A protein surface that mixes greasy side chains, charges and exposed loop backbone poses a chemical problem: how to cover the nonpolar parts without stripping water from polar groups and leaving them unpaired. Here that surface belongs to a helix-turn-helix domain-containing protein from Actinomycetes, and the binder is a nanobody. All structures and changes in binding described here are predictions, not measurements.

Target: MKAESRRAALTREELLALPAVIDLQTAARAFGMGRTKAYDLARAGEFPCRVLRINNIYHVPTAELLRVLGVSEDSTDPVDDGPER

Starting nanobody: QVQLVQSGGGLVQAGGSLRLSCAASVRDADIFNMGWYRQAPGKQRELVADIGSVVGPYYADSGKGRFTISRDNAKNTVYLQMNRLKPEDTAVYYCHARYIYKGAYEAWGQGTQVTVSS

The two are predicted to dock like this:
Amino acid sequence: MKAESRRAALTREELLALPAVIDLQTAARAFGMGRTKAYDLARAGEFPCRVLRINNIYHVPTAELLRVLGVSEDSTDPVDDGPER
Amino acid sequence: QVQLVQSGGGLVQAGGSLRLSCAASVRDADIFNMGWYRQAPGKQRELVADIGSVVGPYYADSGKGRFTISRDNAKNTVYLQMNRLKPEDTAVYYCHARYIYKGAYEAWGQGTQVTVSS
């Protein structure tokens, strides 16, 4: 296992096979985001998808990750953040 | 944040090919997904193909085997090579990007007409 292969591709199939809840690092990898940025955004409540904080550990629901990435099985719905944000 | 400028498109005979390009102008944002949607008259906009910075390419069934998406990360540009075009591919094609700027956001290109004649 090499440390942090940012150029390694994830397949859609690999994403759909993730456990129902994953750690912050795994979610950040799917965005091409480094560890430091992921943690800073999570603390600020600005991570791209919902983050749960359980026992001082950040967790990400995989369903939320997939929705934000546009990888849901019924992904005709856009990311719902409208033009007026 | 992110602005998308499309090029390519136009009129082509059935069986022909077109290449669409979409260049992103990025300001304080990180693009993690880019792709193409299309909308034919009277129909809903549908995903054609997309590709992530880490997540590999995805193709909707309508273009699978005929279309190839690619990304030049150095130029923040995505390309859609469309081969063996059919009249049913006629639509306005929109470039789309998803990006991070204190949360997740998306941007759309201006649209380009692709018309495939028999």

Numbering runs sequentially along each chain, without an antibody scheme. Each design modifies the working design, the best so far, which at first is the starting nanobody. All substitutions are in the binder, whose binding loops are CDR1, CDR2 and CDR3.

Q: What happens with Phe32→Pro in CDR1, Val55→Leu in CDR2 and Ala104→Leu in CDR3?

A: The modelled interaction gets much weaker. Originally, Phe32 rests against target Phe31, Val68 and Leu69, Val55 against target Leu15, and Ala104 against target Pro48. Afterwards the binder cannot be placed reliably. Three nonpolar contacts are altered together, so none can be singled out.

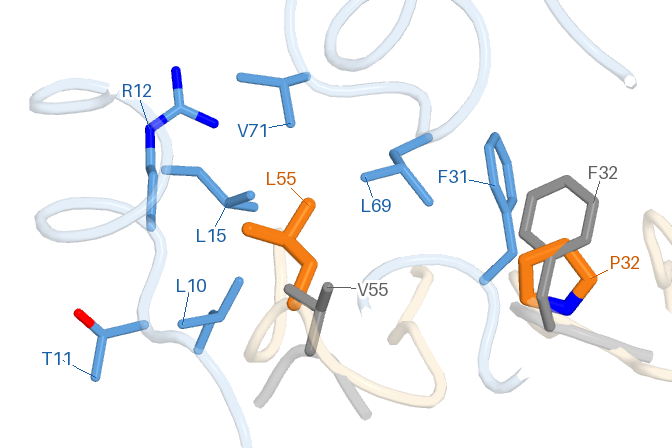
Val55→Leu and Phe32→Pro near target Leu15, Phe31 and Leu69, with old side chains gray, new ones orange and target residues blue. Only one of the repeated predictions is pictured each time, with dashes for its possible hydrogen bonds; the description keeps to bonds found in a majority of the models.

Q: How does Val55→Ile fare alongside Tyr101→Gly and Tyr105→Gly in CDR3?

A: This design is far less likely to bind, by the model, and has no dependable pose. Val55 had touched target Leu15, while neither tyrosine had a lasting contact. Two glycines may loosen CDR3, or isoleucine may fit poorly.

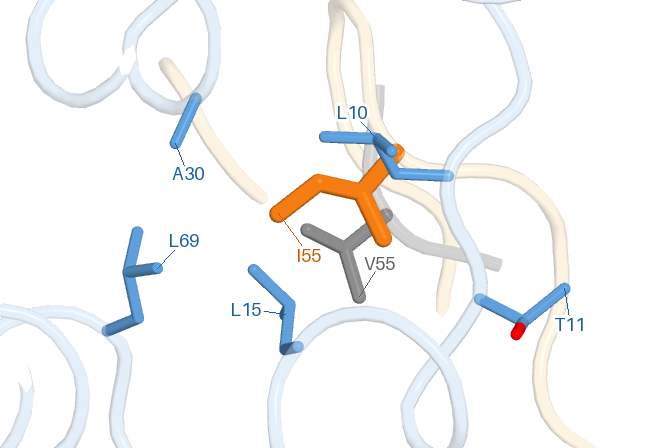
Val55→Ile near target Leu10, Leu15 and Leu69.

Q: What does Phe32→Ile do alone?

A: It is expected to hurt, and the binder's placement becomes uncertain. Isoleucine is hydrophobic too, but its branched shape probably cannot cover target Phe31, Val68 and Leu69 as a flat ring does.

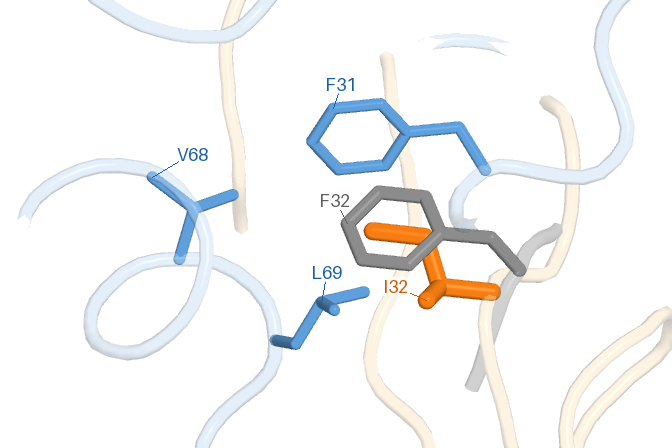
Phe32→Ile near target Phe31, Val68 and Leu69.

Q: What about Ala104→Ser?

A: The modelled interaction is essentially unchanged, and alanine stays. Serine keeps the packing against target Pro48 and adds a hydrogen bond to its backbone. That bond may only repay the cost of taking the hydroxyl out of water.

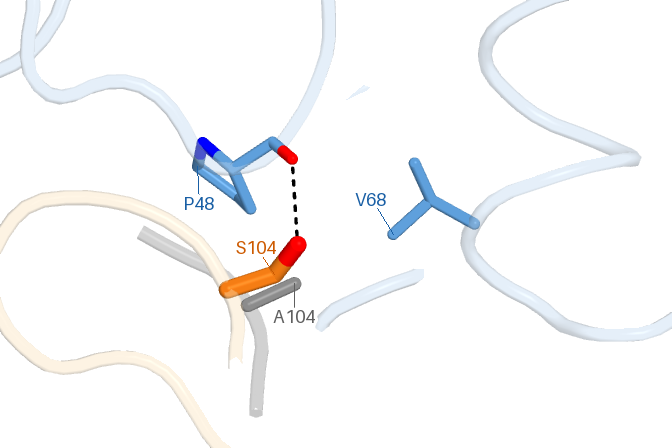
Ala104→Ser near target Pro48 and Val68.

Q: What follows from Phe32→Val and Ala104→Val with Ser53→Gly in CDR2?

A: The design is far inferior by the score, with no trustworthy pose. Ser53 had only grazed target Phe31 and Gly32, and Ala104 had met target Pro48. Losing the Phe32 ring is a plausible cause, though it is not isolated here.

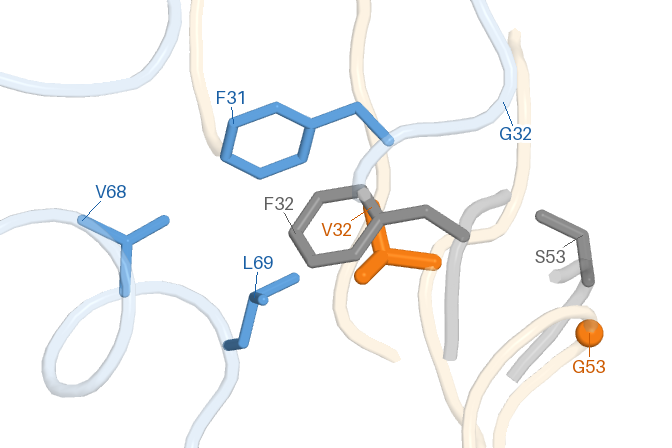
Phe32→Val and Ser53→Gly near target Phe31, Gly32, Val68 and Leu69.

Q: How do Ala104→Tyr and Glu106→Tyr, both in CDR3, compare with the working design?

A: They come out about level by the score and are not kept. Tyr104 reaches beyond target Pro48 to Val68 and Gly82. Glu106 had skimmed target Pro78 and Val79, whereas Tyr106 lies against Asp80 and Gly82 and hydrogen-bonds to the Asp80 backbone. The binder shifts, bringing its Arg45 and Trp108 onto target Pro78. The added contact brings no predicted gain.

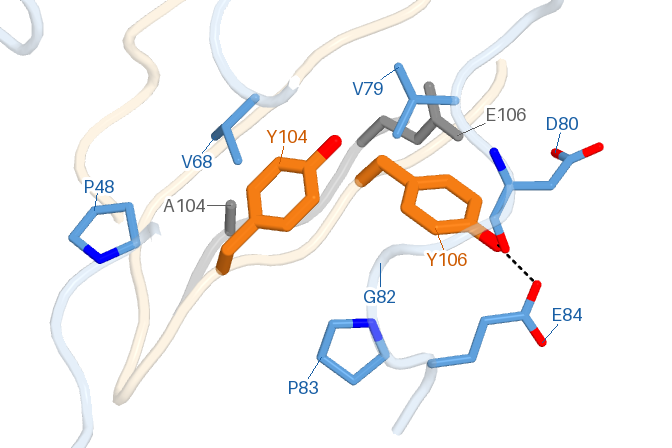
Ala104→Tyr and Glu106→Tyr near target Pro48, Val68, Asp80 and Gly82.

Q: What is the effect of Gly56→Ile in CDR2?

A: The modelled interaction weakens sharply, leaving no reliable pose. Gly56 had formed a backbone-to-backbone hydrogen bond with target Leu10. Glycine permits close approach and unusual backbone angles, and isoleucine may interfere with either.

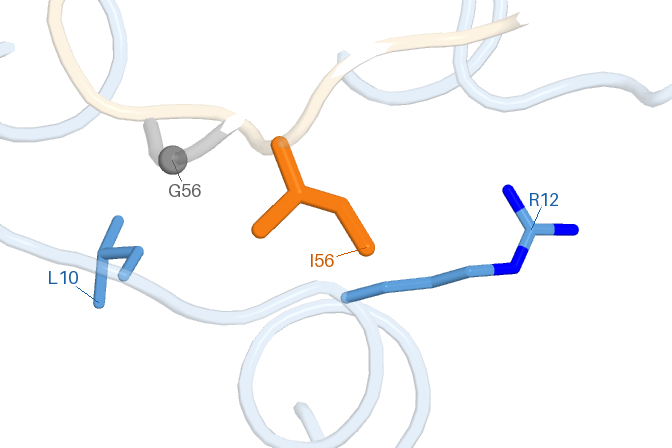
Gly56→Ile near target Leu10 and Arg12.

Q: And Phe32→Leu with its neighbor Asn33→Thr?

A: The pair is expected to hurt badly, and the complex is no longer placed with confidence. Asn33 had only brushed target Leu69, so suspicion falls mainly on the lost ring against target Phe31, Val68 and Leu69.

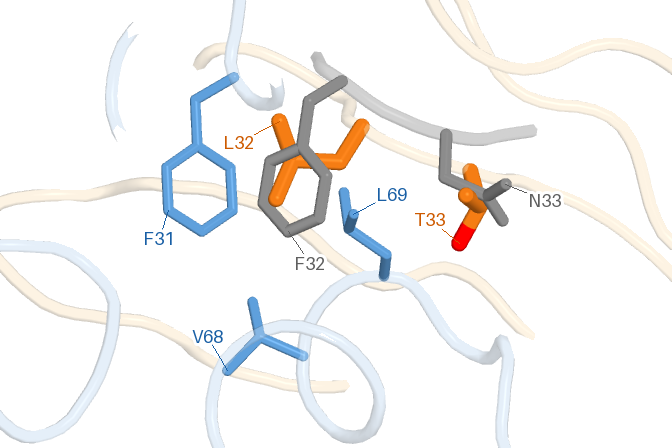
Phe32→Leu and Asn33→Thr near target Phe31, Val68 and Leu69.

Q: What does Glu106→Ser do?

A: The modelled interaction gets stronger, and this becomes the working design. Where glutamate hardly met target Pro78 and Val79, serine hydrogen-bonds to the Val79 backbone. Removing a negative charge beside this acidic stretch may also help, although the design with uncharged Tyr106 gained nothing.

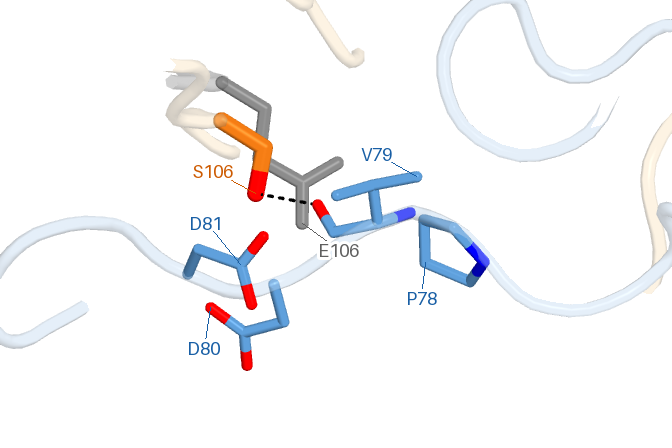
Glu106→Ser near target Pro78, Val79, Asp80 and Asp81.

Q: What comes of Asp50→Pro in CDR2 with Tyr99→Trp in CDR3?

A: Binding becomes far less likely, by the model, and the pose is uncertain. The original residues had only glancing contact with target Gly70 and Pro83, respectively, which does not explain the loss. Proline might distort the nanobody itself.

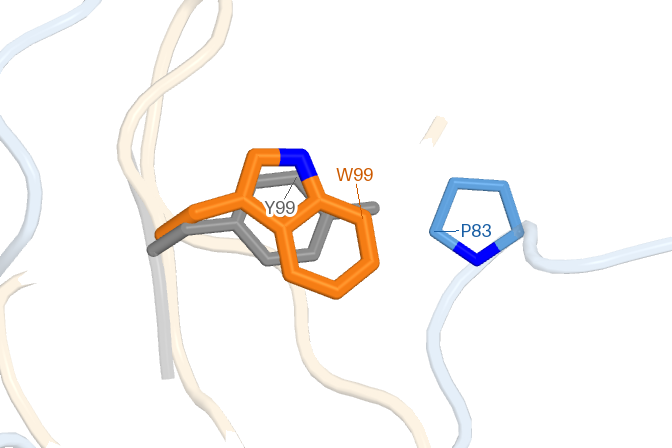
Tyr99→Trp near target Pro83.

Q: How does Phe32→Ala perform?

A: It is far inferior by the score, and no convincing pose remains. A methyl group presumably leaves uncovered much of the patch formed by target Phe31, Val68 and Leu69.

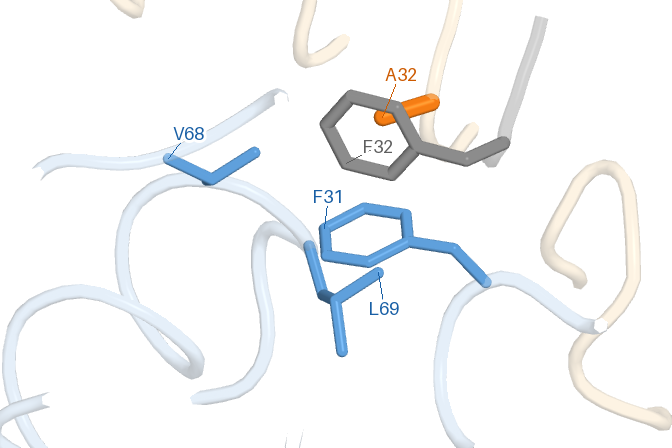
Phe32→Ala near target Phe31, Val68 and Leu69.

Q: What happens with Phe32→Tyr and Tyr105→Asn?

A: They are expected to help, and both enter the working design. Tyr32 keeps the ring's three target partners and adds a hydrogen bond to the Val68 backbone. Asn105 has no lasting contact where tyrosine had come to brush target Gly82. The pose also moves, and neither substitution can claim the gain alone.

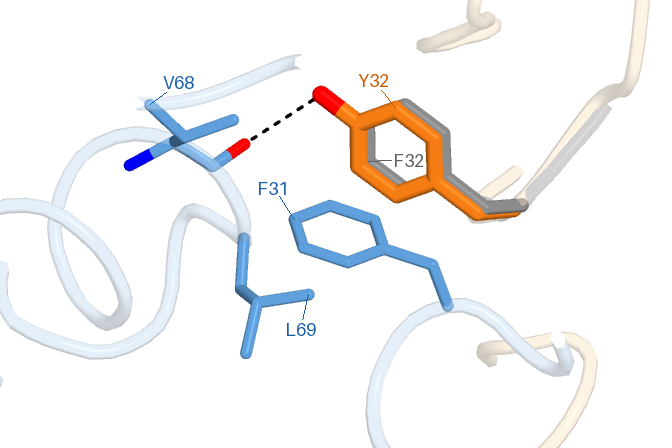
Phe32→Tyr near target Phe31, Val68 and Leu69.

Q: What about Tyr32→Leu and Gly56→Ala with Gly103→Leu in CDR3?

A: The modelled interaction gets much weaker, with no credible placement. The ring and its bond to target Val68 are removed, along with glycines that bonded backbone to backbone with target Leu10 and Glu46, respectively. Any of these could matter.

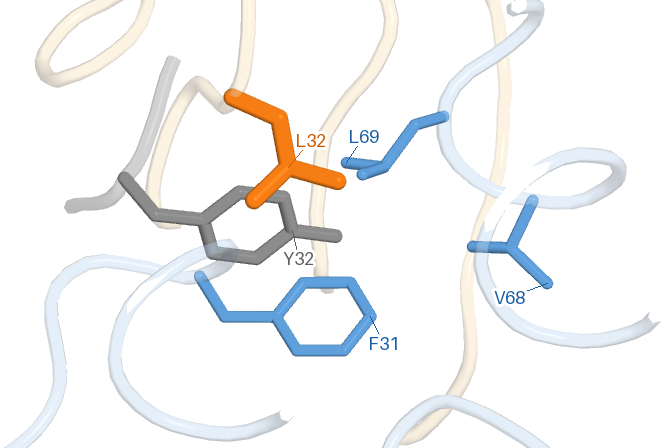
Tyr32→Leu near target Phe31, Val68 and Leu69.

Q: How do Tyr32→Phe, Asn33→Leu and Ser53→Pro fare together?

A: The design is superior by the score, and all three are carried forward. Phe32 keeps the packing but gives up the hydrogen bond. Leu33, like asparagine, only grazes target Leu69, and Pro53 loses serine's faint contacts with target Phe31 and Gly32. As the pose shifts, binder Val55 reaches target Leu69 and binder Arg98 bonds to the target's Val68 backbone. The benefit may therefore be indirect, perhaps through loop shape.

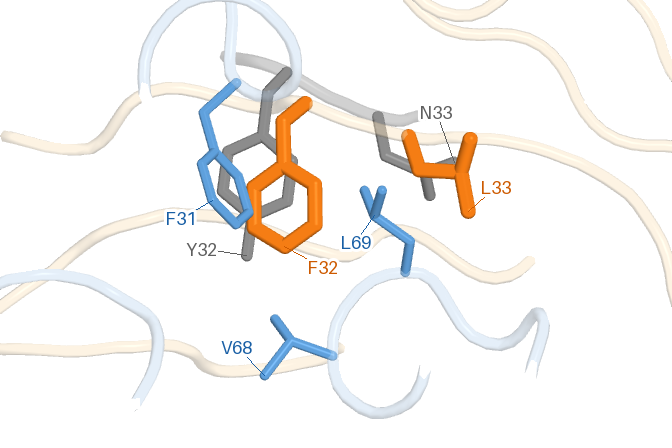
Tyr32→Phe and Asn33→Leu near target Phe31, Val68 and Leu69.

Q: What results from Val55→Leu, Gly56→Leu and Ser106→Arg?

A: This design is much less likely to bind, by the model. Leu55 keeps target Leu15 but trades Leu69 for Leu10. Leu56 retains the backbone bond to target Leu10 and packs against it and Ala9. Position 106 has no persistent contact before or after. Binder Gln44, Arg45 and Arg98 gain target Pro78, Gly82 and Leu69, respectively. These contacts do not account for the loss, though strain from replacing glycine might.

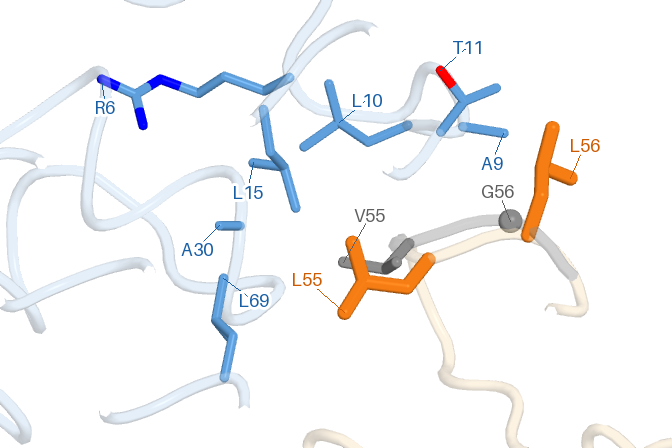
Val55→Leu and Gly56→Leu near target Ala9, Leu10, Leu15 and Leu69.

Q: What does Phe32→Val do with His96→Phe in CDR3?

A: The pair is expected to hurt greatly, and the pose becomes unreliable. His96 had no regular target contact. Valine is probably too small to span target Phe31, Val68 and Leu69, though Phe96 may contribute to the loss.

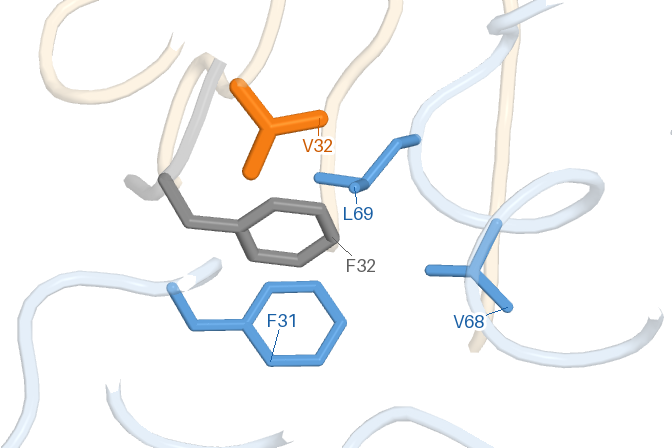
Phe32→Val near target Phe31, Val68 and Leu69.

The best design overall carries Asn33→Leu, Ser53→Pro, Tyr105→Asn and Glu106→Ser. It is far superior to the start by the score, and its predicted interface is moderately confident.

Final nanobody: QVQLVQSGGGLVQAGGSLRLSCAASVRDADIFLMGWYRQAPGKQRELVADIGPVVGPYYADSGKGRFTISRDNAKNTVYLQMNRLKPEDTAVYYCHARYIYKGANSAWGQGTQVTVSS

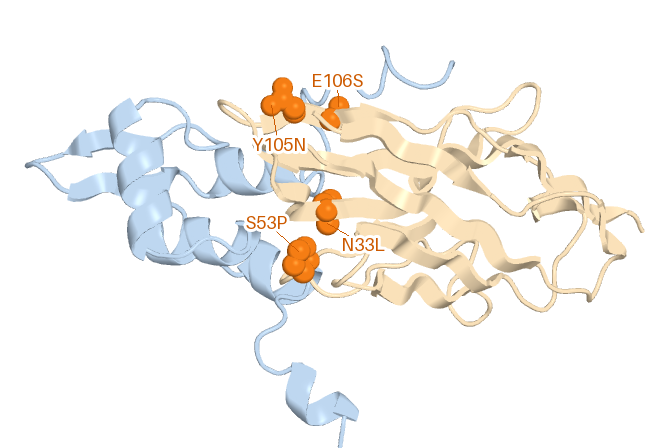
The whole final complex, with the target pale blue, the binder pale orange and side chains that differ from the start as orange spheres.

Above all, the predictions favor an aromatic ring at binder position 32, against target Phe31, Val68 and Leu69. Phenylalanine and tyrosine both serve, while every nonaromatic replacement comes with a predicted loss. They also favor glycine at 56, which joins binder Val54 in pairing with the target's Leu10 backbone, and they keep Val55 against target Leu15 and Leu69, although that position is never changed alone. Serine is preferred to glutamate at 106, even though its hydrogen bond does not persist. Position 104, over target Pro48, tolerates alanine or serine.

The remaining contacts are retained rather than individually tested. Binder Asp30 and Arg98 form salt bridges with target Lys37 and Asp77, and Arg98 also bonds to the Val68 backbone. Binder Ile100 covers target Phe31 and Pro48, Tyr58 lies against Arg12, Lys102 and Gly103 hold Glu46, and framework Trp108 rests on Gly82 and Pro83. The predictions argue against removing the ring at 32, adding bulk at 56, or assuming that more contacts make a better design.